# Mutating a minibinder against a HEPN domain protein

The target is a HEPN domain-containing protein from Bradyrhizobium.

Target sequence: MSTGLSDKDMAVIFKKDAGDYMIAAENLRVDENSIWLVGPTNFMRSHAIELLLKAALLANGWTVEQCRKKLGHKLVEAMDEAEALGLTLTDQTKNVIRTLSPLHEDYTFRYQTRTHFPIKQSRLMQSLNYLIGYIQ

Starting binder sequence: MDLLDEVERRVRNMESITADDFSDILEEVQPEAWEGLPEGEDGERMREKWARFLIALVRRLNRGESGAITKEEVLEIVEEVRREQ

Here is the predicted structure of the unmutated complex.
Amino acid sequence: MSTGLSDKDMAVIFKKDAGDYMIAAENLRVDENSIWLVGPTNFMRSHAIELLLKAALLANGWTVEQCRKKLGHKLVEAMDEAEALGLTLTDQTKNVIRTLSPLHEDYTFRYQTRTHFPIKQSRLMQSLNYLIGYIQ
Amino acid sequence: MDLLDEVERRVRNMESITADDFSDILEEVQPEAWEGLPEGEDGERMREKWARFLIALVRRLNRGESGAITKEEVLEIVEEVRREQ
């Protein structure tokens, strides 16, 4: 379906949507009485990362169709393409994305209640905050 | 450098490994090992093995309430992933 928006307009929308998912995840981040919400929270955060990486590509010559067909939910591939366009990401951010990508692609966060992941929440949040400030 | 070899080396002195412990291991191991992956088909195969390891690791970490896994269980996952071609 055509929205009448350019790919650069969609980059702005993807970045805004990523911010919305980050806010939603923060609102779900609650005390220990809600530990079963870790899966949904990490889904929102990993989806925000996907949108931010795609926003960078859309701002730099990619189309929405390329993002859909070439990348899907593959975070490492999106990151590799962003670096090929000249973006320079920190080692911490790349480490988080490398760990998240197989879990995100496997839908680990969507279909299973899981509370233990090999990514510290502080590192995930630091990487998200870095990405949203870095990607214009 | 093989990412699974590095994991084996790091866990051999640990009796019980939590998700946070693995987060620390990955921070130490992935930057150099990932940069050293060969290009092409061989690198893709190594990335796929690493992906299978991470998925299996998460499943094992979540079997019980503690969020911990033994060294033996980690090594079982490594061996299982290596057998798959």

Every structure and outcome here comes from a computer prediction, not from a measurement.

## Along binder helices 2 and 3

Binder Q30, in helix 2, hydrogen-bonds to target N95 and T99, including the backbone of N95. Is the Q30R mutant a better binder than the template, the best design so far and at present the starting sequence?

No, it is predicted to be far poorer, and it cannot be placed reliably on the target. Arginine is longer and its side chain cannot accept hydrogen bonds, so it probably cannot stand in for the amide.

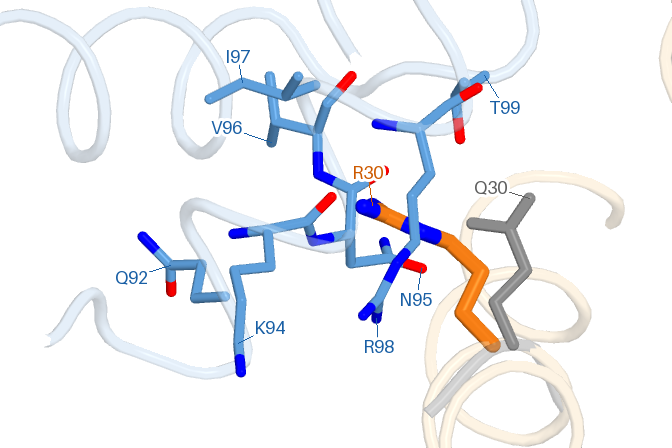
Q30R overlaid on the template's pose near target N95, R98 and T99, with the old side chain gray, the new one orange and target residues blue. In every panel, a dashed line is a polar contact in that particular model; a bond that most other predictions lack is treated as absent in the text.

Binder A19, in helix 2, rests against target H116 and F117. Is binding lost with A19W?

Yes, predicted binding declines sharply, and no trustworthy complex emerges. The likely reason is that an indole ring is too large for a space that suits a methyl group.

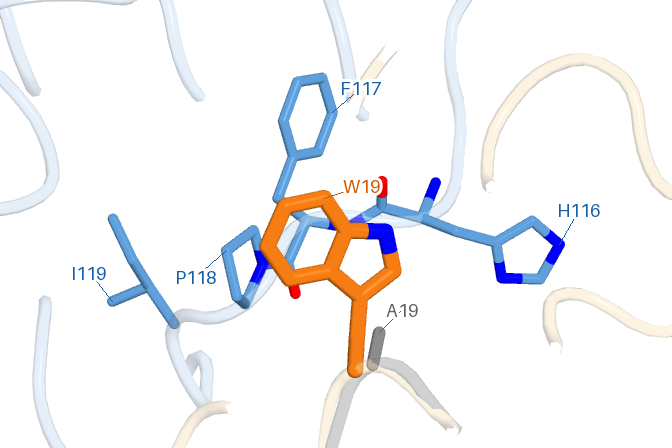
A19W overlaid on the template's pose beside target H116, F117, P118 and I119.

Binder L54, in helix 3, lies against target T99 and P102. What would you expect from L54N?

Expect roughly unchanged binding. N54 still meets target P102, although both it and binder L26 lose target T99. That packing seems dispensable, but with no gain the template keeps leucine.

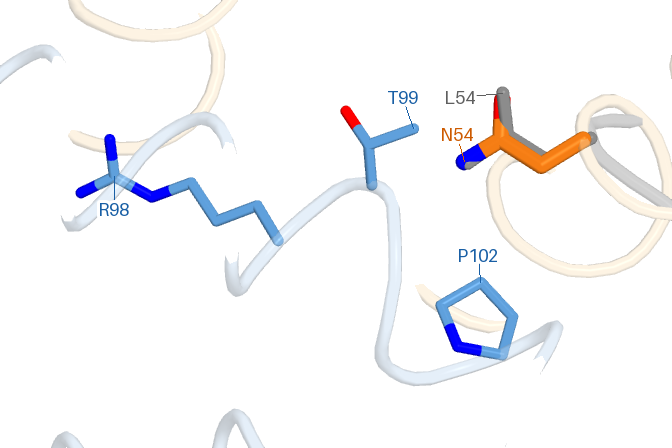
L54N with target R98, T99 and P102.

Binder F22, in helix 2, only grazes target P118. Does the F22V mutant bind less well than the template?

Yes, far less well in the prediction. V22 also grazes target P118, but binder A19 loses target H116 and F117, and binder S23 loses its hydrogen bond to the target K120 backbone. Binder L61 and N62 gain contacts along target T115 to F117. The phenyl ring may support the binder's own core and so position its neighbors.

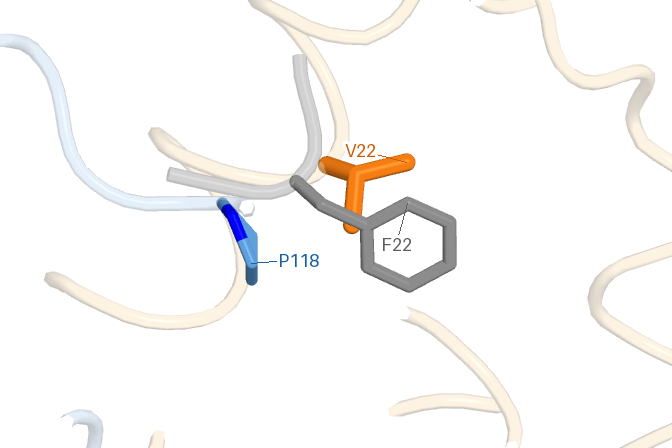
F22V beside target P118.

## Around target D80 and K120

Binder R47, in helix 3, forms a salt bridge with target D80. Does R47M make the binder less sticky?

Yes, it is predicted to be much less sticky, with no dependable binding arrangement. Methionine offers length without charge, which points to the missing salt bridge as the cause.

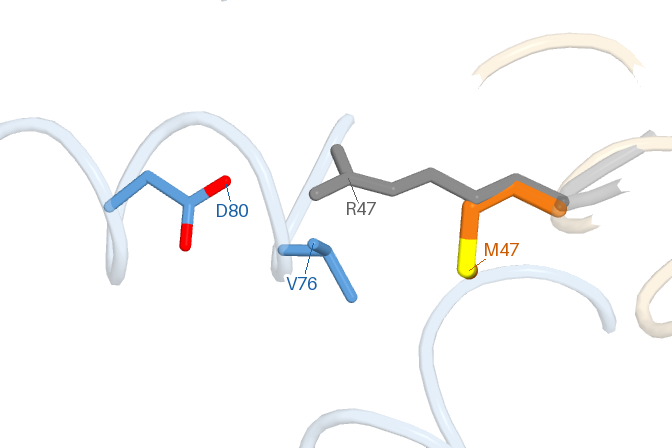
R47M overlaid on the template's pose near target V76 and D80.

Binder D24, in helix 2, pairs its charge with target K120. Is D24H a better binder than the template?

No, it is computed to be far poorer, and its position on the target is uncertain. Histidine is mostly neutral and presumably cannot replace a carboxylate opposite lysine.

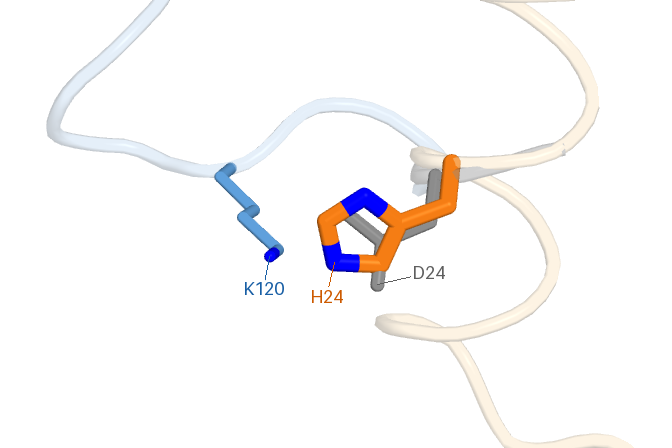
D24H overlaid on the template's pose beside target K120.

Binder S23, in helix 2, nestles against target P118, I119 and K120 and hydrogen-bonds to the K120 backbone. Is binding lost with S23W?

Yes, modelled binding declines. W23 also reaches target N95, V96, T99 and R123, but the hydrogen bond disappears. Binder L26, E27 and I55 lose packing against target P118, R123 and P102, respectively. The ring appears to win its contacts by displacing others.

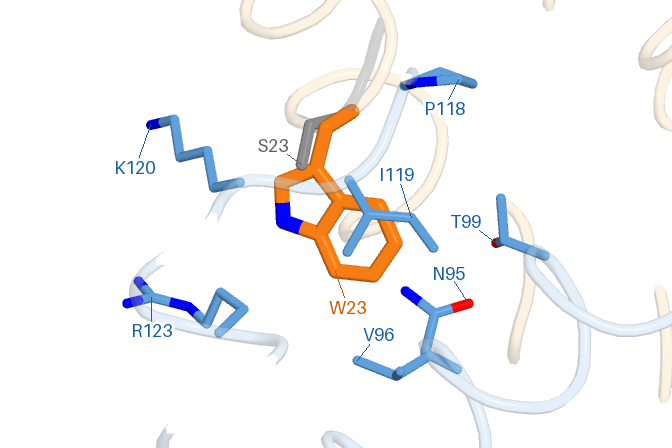
S23W among target N95, T99, P118, I119, K120 and R123.

## The face of binder helix 3

The template is still the starting design, with binder L54 against target T99 and P102. What would you expect from L54M?

Expect weaker binding. M54 keeps only target P102, as asparagine does, so losing target T99 is unlikely to be the reason. Farther along, binder N62 loses target R114 and trades its hydrogen bond to the target T115 backbone for packing. The longer side chain may shift how the helix sits.

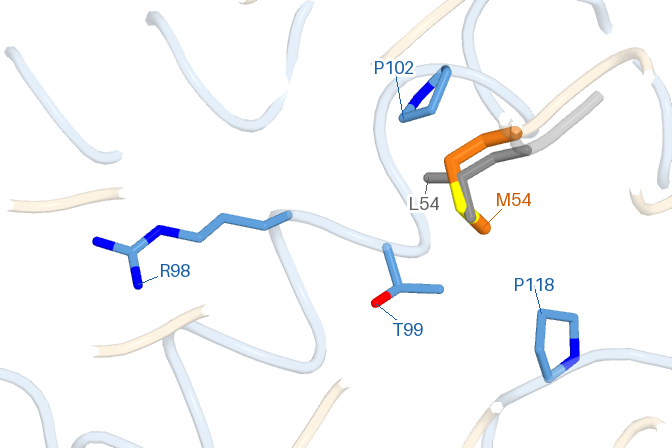
L54M with target R98, T99, P102 and P118.

Binder V58 touches the hydrophobic target residues L103, F117 and P118. Does V58T bind less well than the template?

No, it is predicted to bind better, and V58T joins the template. Threonine keeps valine's branched shape while replacing a methyl with a hydroxyl. In this model it packs against target F117 alone and shows no new hydrogen bond to the target, so the contacts do not explain the gain.

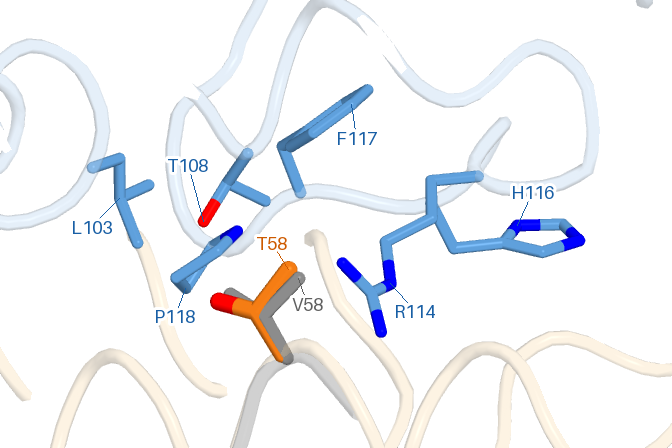
V58T with target L103, T108, F117 and P118.

Binder E48 has no lasting contact with the target. Does E48R make the new template less sticky?

No, it is predicted to be about equally sticky. R48 finds no steady partner either, which probably explains why reversing the charge matters little. The template keeps E48.

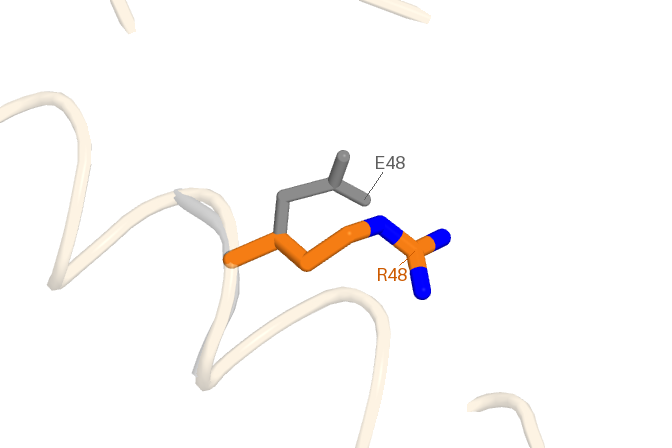
E48R, with no target residue near enough to draw.

Binder R59 forms a salt bridge with target D106, but also lies against the positively charged target R114. Is R59A a better binder than the template?

No, the two are on par in the prediction, and R59 stays. A59 merely brushes target R114, while binder Q30 gains contact with target R98. Removing an attraction and a repulsion together may leave little net change.

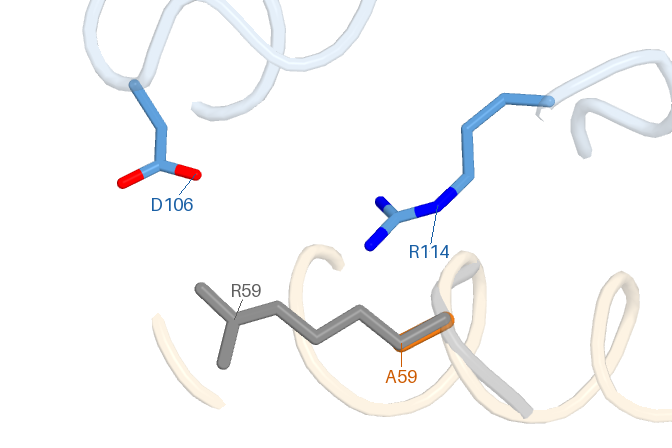
R59A with target D106 and R114.

Binder R47 still pairs with target D80 in this template. Is binding lost with R47S?

Yes, computed binding falls steeply. S47 makes no persistent target contact, and binder W34 loses target V76. New contacts from binder P31 to target N95 and binder N62 to target T115 evidently do not make up for the salt bridge.

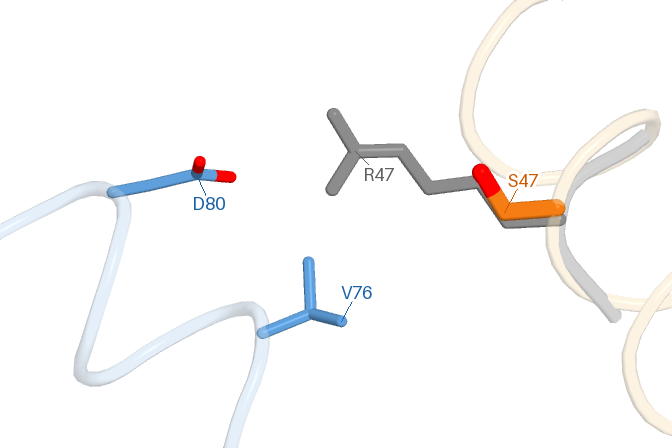
R47S near target V76 and D80.

What would you expect from R47Y, which replaces the same partner of target D80 with a large polar ring?

Expect much weaker binding. Y47 hydrogen-bonds to target E105, and binder E27 gains target N95, but the bridge to target D80 is gone. Methionine, serine and tyrosine differ widely yet all fare badly, suggesting that this position needs a positive charge.

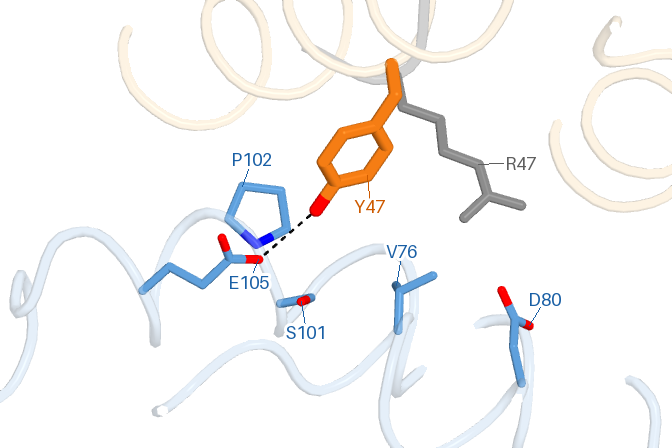
R47Y with target V76, D80, P102 and E105.

## Binder helix 2 and the loop beside target H116

Binder Q30 hydrogen-bonds to target N95 and T99. Does the Q30E mutant bind less well than the template?

Yes, it is predicted to bind far less well. E30 keeps the bond to target T99 but loses those to target N95. Elsewhere, binder S23 gains hydrogen bonds to target R123 and binder L26 loses target T99. Glutamate has glutamine's shape but cannot donate a hydrogen bond. Taken with Q30R, this suggests that both the reach and the chemistry of the amide matter.

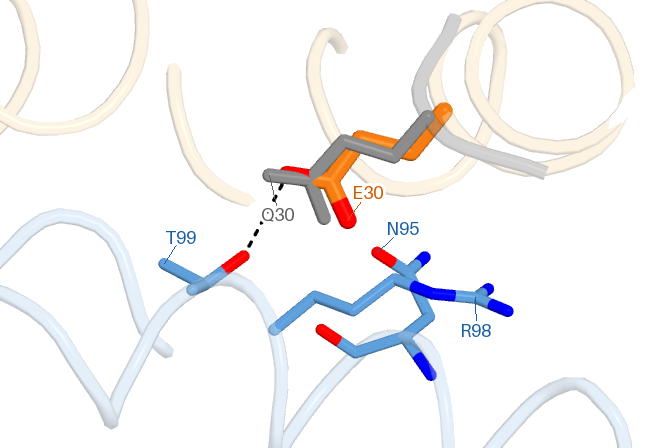
Q30E with target N95, R98 and T99.

Binder G67, in a loop after helix 3, scarcely reaches target H116. Does G67T make the binder less sticky?

No, it is predicted to become stickier, and G67T joins V58T in the template. T67 rests on target H116, binder R47 adds a salt bridge to target E77, and binder I55 and T58 meet target F109. Binder A19 and L57 give up packing on target H116 and P118, respectively. Threonine probably helps by supplying surface that glycine lacks, and it may also stiffen the loop.

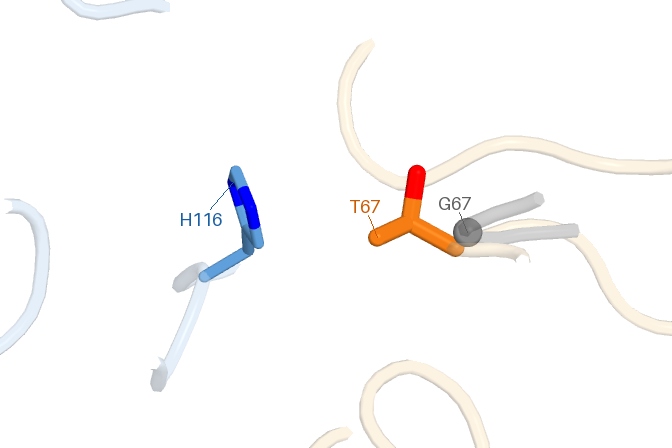
G67T beside target H116.

Binder E32, in helix 2, has no regular partner on the target. Is E32R a better binder than the template?

No, it is predicted to be poorer. R32 also stays out of steady contact, but binder R47 loses its bridge to target E77. An indirect effect of the charge reversal is plausible, though the contacts do not show how it would arise.

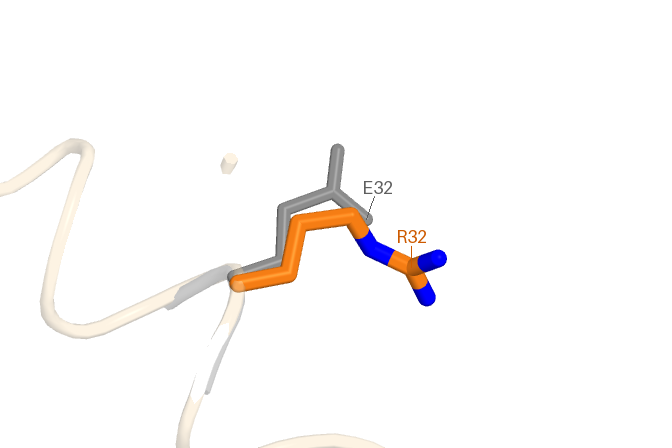
E32R, with no target residue close enough to show.

Binder A19 now only skims target F117, P118 and I119. Is binding lost with A19Y?

Yes, predicted binding drops greatly. Y19 lies against target H116 and F117, but binder I55 and T58 lose target F109, and T58 also loses its contact in this template with target P118. As with tryptophan, a bulky ring here probably keeps the rest of the binder from settling.

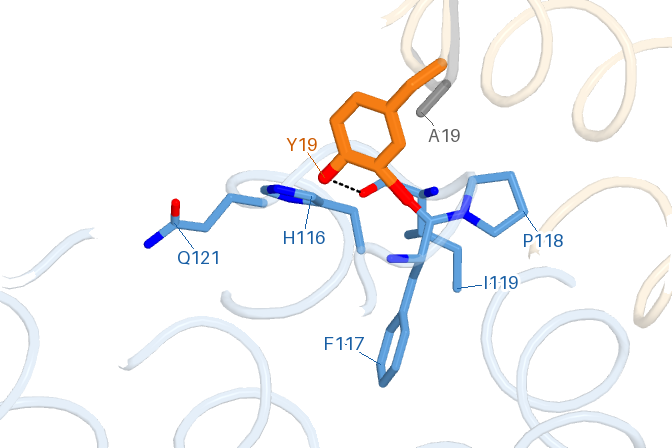
A19Y with target H116, F117, P118 and I119.

## The interface as a whole

The best design is V58T/G67T. It is predicted to bind better than the starting design, and its interface is modelled with confidence.

Final binder sequence: MDLLDEVERRVRNMESITADDFSDILEEVQPEAWEGLPEGEDGERMREKWARFLIALTRRLNRGESTAITKEEVLEIVEEVRREQ

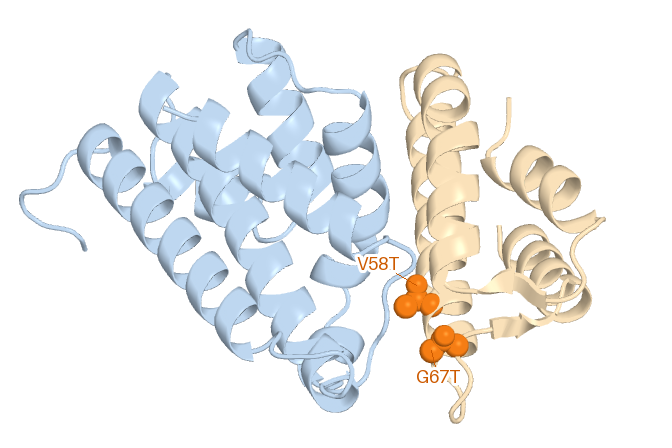
The final complex, with the target pale blue, the binder pale orange and the V58T/G67T side chains as orange spheres.

The predictions favor a binder with well-matched polar anchors: arginine at 47 for target D80 and E77, aspartate at 24 for target K120, and glutamine at 30 for target N95 and T99. A small hydrogen-bonding side chain at binder position 23 suits the target K120 backbone. Threonine is favored over valine at binder position 58, among target L103, F109, F117 and P118, and over glycine at 67, against target H116. Binder E27, W34, I55 and N62 also line the interface, but their preferences are untested.

On the binder, the predictions tolerate E48R, R59A and L54N, though not L54M. They disfavor large rings at 19 or 23, removing the charge at 24 or 47, and adding a charge at 30. They also favor keeping F22 and E32, although neither has much direct contact with the target.